# Mutating a minibinder against molybdopterin synthase

The target was the molybdopterin synthase catalytic subunit from Aphidomorpha: MIDLKIENSELDVCSAIKAVNTPQCGAISIFIGITRENFNGNKIKTLFYEAYESMALNEMESITILVRQKWPEVVNIAIHHRIGEVKVGEPGVVIAASSPHRKHAQEAVSFILDRLKTTVPIFKKELFEDGSGEWKANVECSWKNNNKLNC

The starting binder was a helical minibinder of 76 residues: MSEESRRLIEEMESILRRRGFEEGAEITKKLAERQDPKLDELLTVMALHVIRYVANDEEGLNFFSRLLRKVAESVQ

Here is the predicted structure of the unmutated complex.
């Protein structure tokens, strides 16, 4: 089972767990990306996510195909990404995978997160408490000589 | 800005203009002229998506043109 969602409303972590849970599996691995308050003097009030939804869903599906090729024992996958406003403390992304054995589920979730951050066209605006805002690509790798975009 | 990034951003501008997204193309040009490293990084990522995935996708080009407008509004 593959459960891919891009949602305007608050993500339901328990729904993702339920979507991947199956008697065939002894492990579920989960990653939850949450909005945290910045402690370096720049307080984040909220994030806004923009995504080209049809393309984002297609790229997420491509990621799951790669996961099934690399870890054939992974049974179920859920990738839920929020768009629109995401307040401090709220989840922006939930990734879950189930497998008979924990190592494959853990490795799959890590792989999904890395690929999601490099290939899926999701952009964020950080809105600060002083009313200023800044748009950024939602990628962890930087466009630098040693760290090209395709990371 | 690296030579590769500059080339990618110019290609995005060209695609937008040729496909009729003149506002997006003009915003791309103006943002790149600011020579702001943070903007350059953002524009490069957008350019990669535009070139690689949506060059022939009018809905996708419209999305990126609207996003460029929102970026320009935040910079002012």

The site spanned the target's strands around F123 and W135, the segment from E50 to M55, and a loop carrying W143 and L149. The binder met it mainly with helices 3 and 4. Every structure and outcome here came from a prediction, with nothing measured in a lab.

Each candidate was compared with its parent sequence, the best design up to that point. Mutated residues always belong to the binder, and the residues they contact belong to the target.

## E41D, L48R and H49Y

On helix 3, E41 grazed target W143, L48 lay against W143 and L149, and H49 touched M55 and P121 while hydrogen bonding to the T119 backbone. For these mutations, predicted binding was far lower. No reliable pose emerged, possibly because arginine brought charge into a hydrophobic contact.

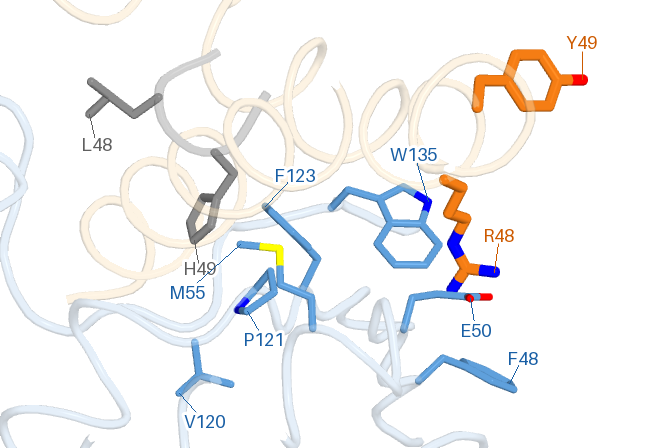
H49Y and L48R on the parent's pose near target M55, P121 and F123, with old side chains gray, new ones orange and target residues blue. Each close-up shows one of several predicted models, with close polar atoms joined by dashes; a bond that most other predictions lack is treated as absent in the text.

## L42Y, M46L and Y53I

L42 rested on target F123 and W135 through A137, M46 on F123, and Y53 on M55 and E59. With this trio, predicted affinity fell sharply. The model could not place the binder confidently; tyrosine may have been too bulky at 42.

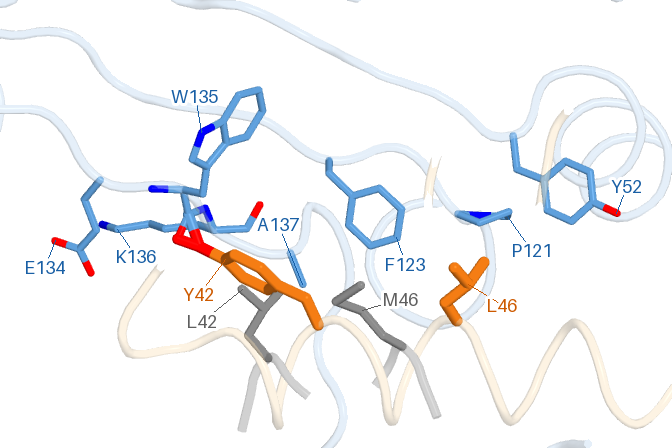
L42Y and M46L near target F123, W135 and A137.

## L42V, V45D, F63L and K70Y

L42, V45 and F63 surrounded target F123, while K70 paired with E50 and touched W135. With these mutations in place, the binder was predicted to fall far behind its parent. The pose became uncertain, and burying an aspartate at 45 was a plausible cause.

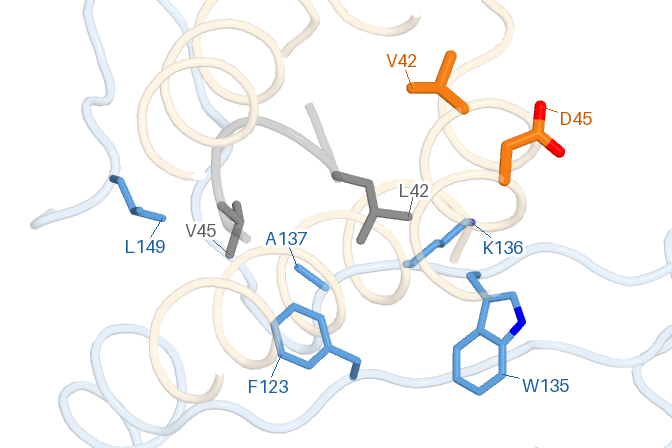
L42V and V45D on the parent's pose near target F123 and A137.

## E4L and S5T

On helix 1, E4 had no steady partner and S5 skimmed target W143. After E4L and S5T, the modelled grip was about as tight as before. L4 reached W143 and T5 still skimmed it, suggesting that extra packing here added little.

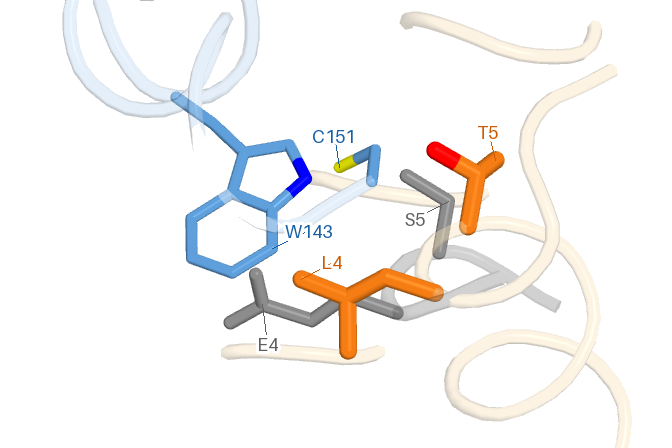
E4L and S5T near target W143 and C151.

## Y53R and V71I

Y53 lay against target M55 and E59, and V71, on helix 4, against W135. For this pair, predicted binding was higher, and it became the parent sequence. R53 kept M55 and formed a salt bridge with target E59, while I71 stayed on W135. Charge pairing or fuller packing could have helped, although binder H49 lost its hydrogen bond.

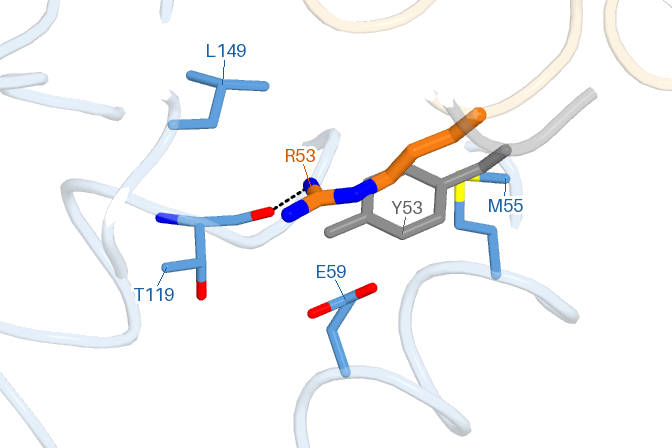
Y53R near target M55 and E59.

## S5A, F21Y, H49F and V54A

S5 brushed target W143, loop residue F21 had no steady contact, H49 now touched only P121, and V54 met Y52. Predicted affinity rose, and all four mutations were carried forward. F49 spread across target T119, P121 and F123, A54 kept Y52, and A5 and Y21 made no steady contact. A nonpolar ring probably suited this hydrophobic patch, though its contribution was not isolated.

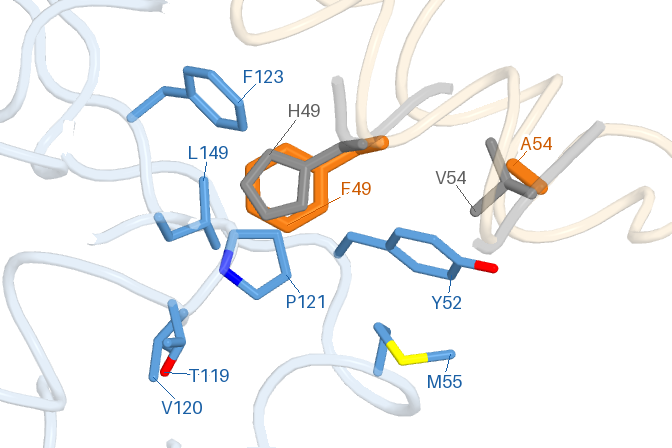
H49F and V54A near target Y52, P121 and F123.

## K38L, L42I and K70V

K38 and K70 formed salt bridges with target E134 and E50, flanking L42 on the strands. With these mutations, the binder was expected to underperform its parent badly. L38 and V70 merely packed on E134 and W135, and I42 lost A137. Removing both lysines probably mattered, even though binder R66 picked up E50.

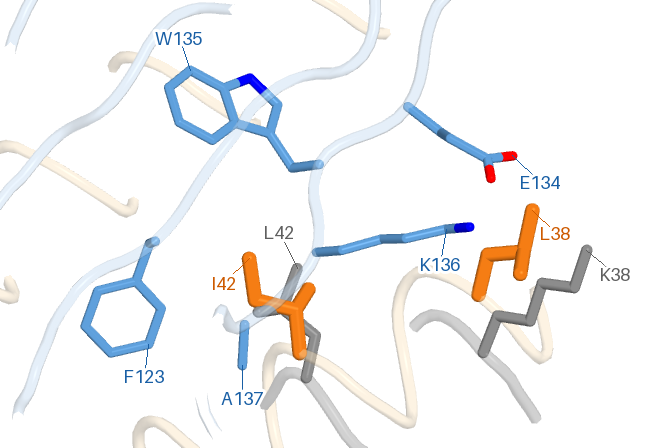
L42I and K38L near target F123, E134 and A137.

## F49Y, R53K, E59D and K70V

F49 covered the target's P121 patch, R53 and K70 held salt bridges, and binder E59 touched Y52 and hydrogen bonded to S54. Afterwards, the modelled hold was much looser. Y49 bonded to the T119 backbone and K53 kept its bridge, but D59 lost S54 and V70 lost E50. Those losses may have outweighed the new bond.

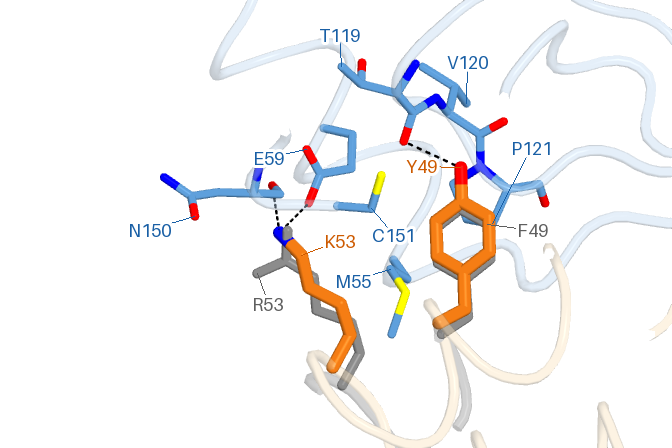
F49Y and R53K near target M55, E59 and T119.

## A5Y, E41T, R52Q and F64V

A5 and R52 had no steady partners, E41 grazed target C141, and F64 lay on Y52 and F123. For this candidate, predicted binding was far lower. Q52 bonded to the L149 backbone, but Y5, T41 and V64 made no steady contact. Valine was probably too small to replace the ring at 64.

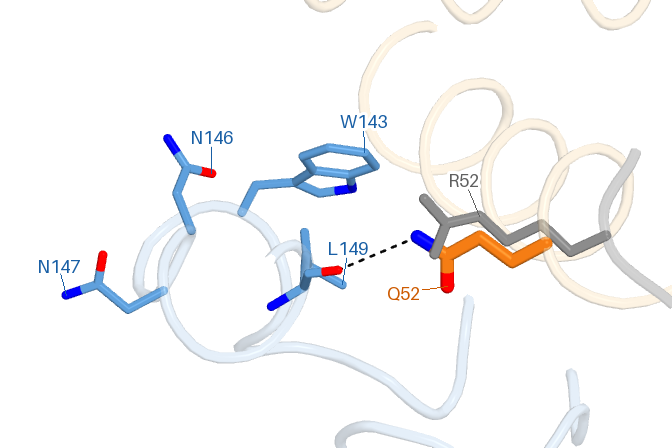
R52Q near target N147 and L149.

## E59S and R66D

Binder E59 engaged target Y52 and S54, while R66 had no steady contact. With these mutations, predicted affinity held steady, and the parent was retained. S59 only brushed those residues and D66 found no partner, so the bonds to S54 seemed dispensable.

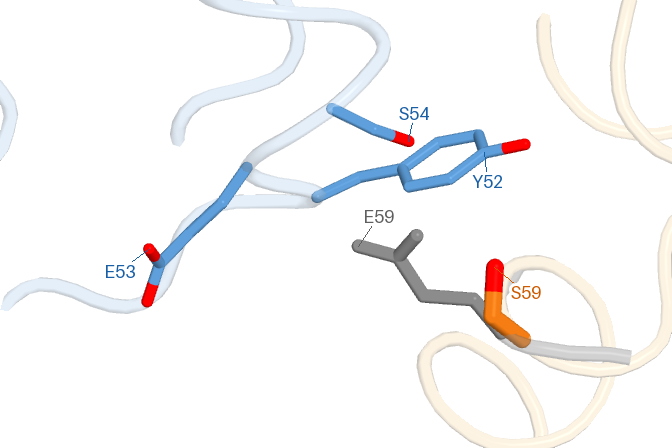
E59S near target Y52 and S54.

## E4Q and E59F

E4 lacked a steady partner, and binder E59 again began on target Y52 and S54. With E4Q and E59F in place, the binder was predicted to trail its parent. Q4 grazed W143 and F59 grazed Y52. Since serine had been tolerated, a bulky ring at this polar edge was a likelier problem than the lost bonds.

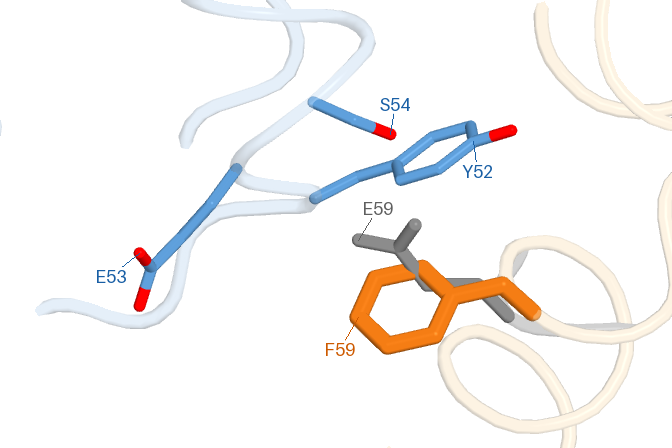
E59F near target Y52, E53 and S54.

## L48F and L67E

L48 touched target W143, and L67 sat on F123 and W135. After both mutations, the predicted hold was much weaker, with no dependable pose. A carboxylate against two aromatic rings would be costly, although F48 may also have contributed.

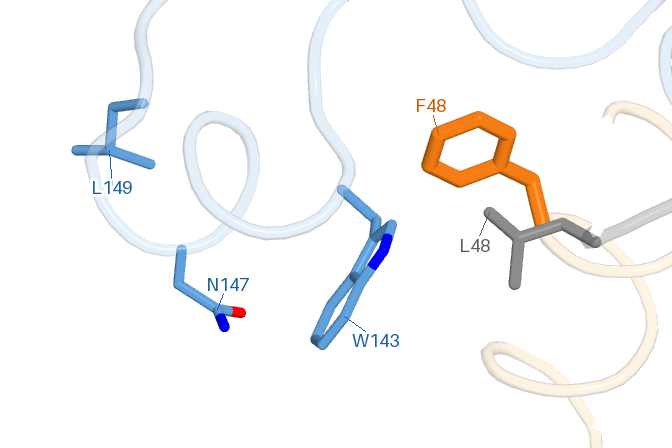
L48F near target W143 and L149.

## A5K, L42F, D57F and I71M

A5 had no steady contact, L42 lay on the strands, loop residue D57 hydrogen bonded to target Y52, and I71 touched W135. For this set, computed binding was far lower. K5 reached W143, and F42 and M71 kept their partners, but F57 barely met Y52. The lost bond or crowding at 42 could have been responsible.

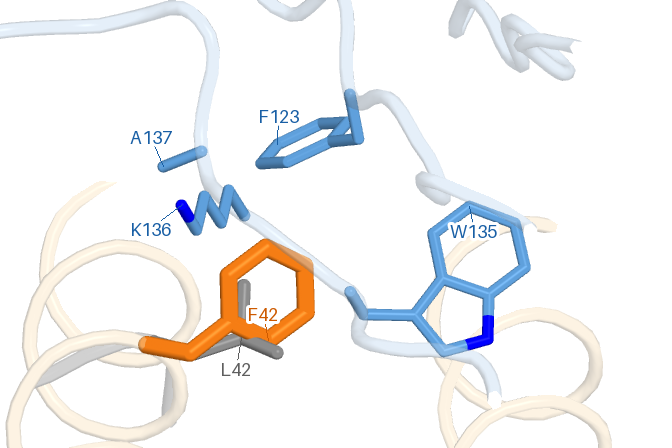
L42F near target F123, W135 and A137.

## R53M and G60V

R53 touched target M55 and paired with target E59, while G60 sat just within reach of Y52. Predicted affinity dropped steeply, and the model found no convincing pose. Methionine could not form the salt bridge, and valine may have clashed where glycine had left room.

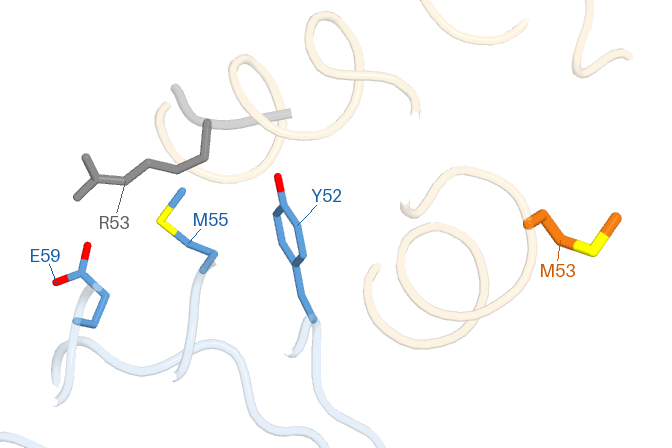
R53M on the parent's pose near target M55 and E59.

## L8A, E13L and T44V

L8 grazed target W143, E13 had no steady contact, and T44 lay against W143. With these mutations, the binder was predicted to outbind its parent, which it replaced. Neither A8 nor L13 held the target, V44 stayed on W143, and binder F49 and R53 gained M55 and Y52, respectively. Exchanging a hydroxyl for a methyl plausibly suited the tryptophan.

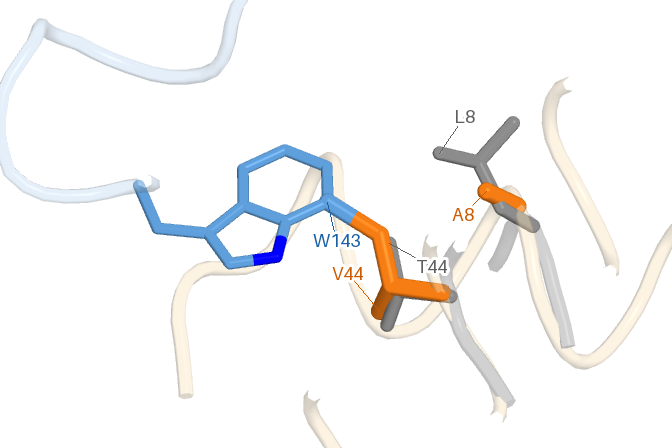
T44V and L8A near target W143.

## V44P, F49L and E59K

V44 touched target W143, F49 spanned M55, T119 through P121, and F123, and binder E59 bonded to S54. After these mutations, the modelled grip was far looser. P44 kept W143, L49 kept only P121 and F123, and K59 had no steady partner. Proline probably strained helix 3, while leucine covered less surface.

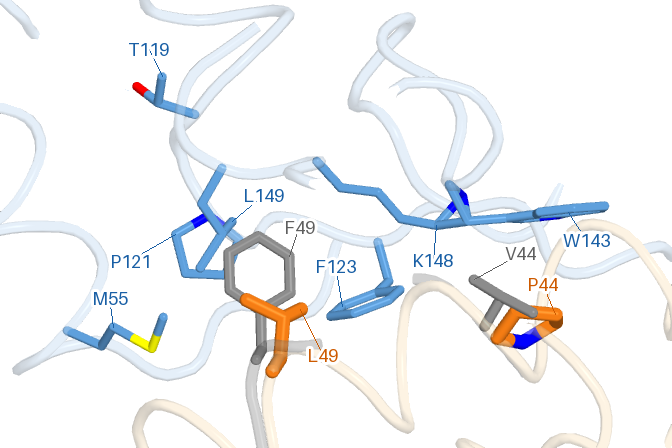
F49L and V44P near target P121, F123 and W143.

## L42V and E59D

L42 lay across target F123 and W135 through A137, and binder E59 met Y52 and S54. For this pair, predicted binding was lower. V42 retained only K136, and D59 barely reached Y52. Given the tolerance for serine at 59, reduced packing at 42 seemed the likelier cause.

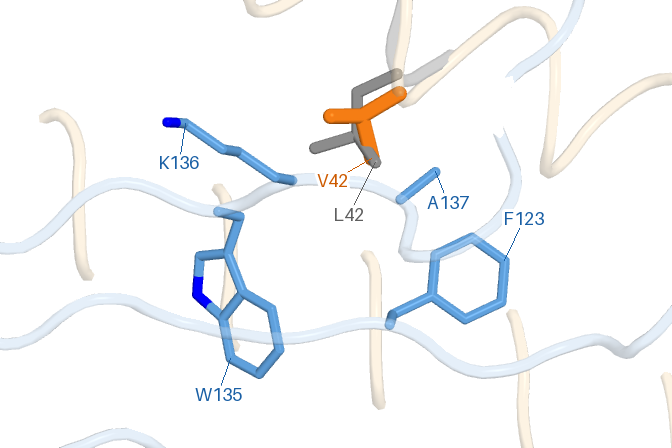
L42V near target F123, W135 and K136.

## V44T, F49H and I71V

V44 touched target W143, F49 covered the P121 patch, and I71 met W135. With their starting residues restored, predicted affinity fell. T44 and V71 kept their partners, but H49 held only P121. This suggested that these positions had contributed to the earlier gains, without separating their shares.

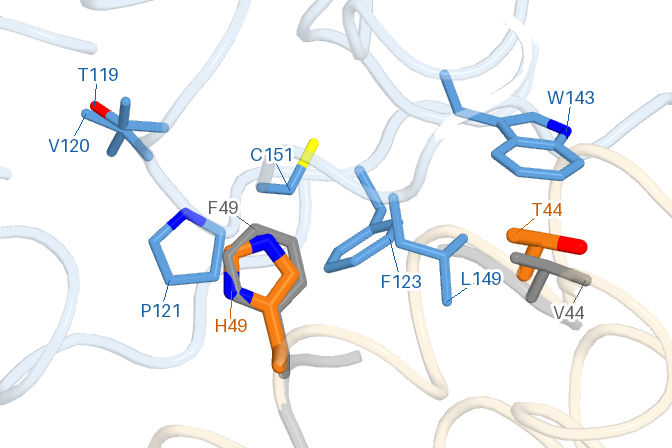
F49H and V44T near target P121, F123 and W143.

## What the target wants from a binder

The best design carried S5A, L8A, E13L, F21Y, T44V, H49F, Y53R, V54A and V71I. It had a confidently modelled interface and was predicted to bind far better than the start.

Its sequence was: MSEEARRAIEEMLSILRRRGYEEGAEITKKLAERQDPKLDELLVVMALFVIRRAANDEEGLNFFSRLLRKIAESVQ

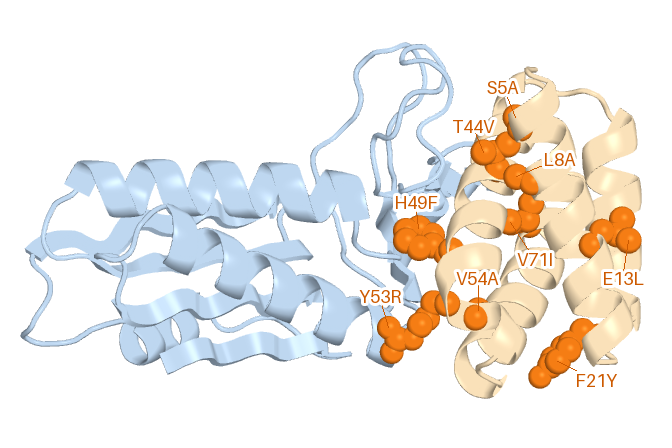
The final complex, with the target pale blue, the binder pale orange and mutated side chains as orange spheres.

The predictions favored a hydrophobic center, with binder L42, V45, M46, F63, F64 and L67 around target F123, and phenylalanine at 49 extending over P121. Medium aliphatic side chains suited the target's tryptophans: valine at 44 against W143, and isoleucine at 71 against W135.

At the rim, they favored binder K38 and K70 opposite target E134 and E50, and D57 bonded to Y52. Arginine was favored at 53, though in the final model it packed on target Y52 and M55 without its earlier salt bridge. Binder position 59 accepted glutamate or, alongside R66D, serine.

The models argued against charge at binder positions 45, 48 and 67, replacing L42, shrinking F64, enlarging G60 and putting proline in helix 3. Because mutations always came in groups, each of these preferences remains an inference.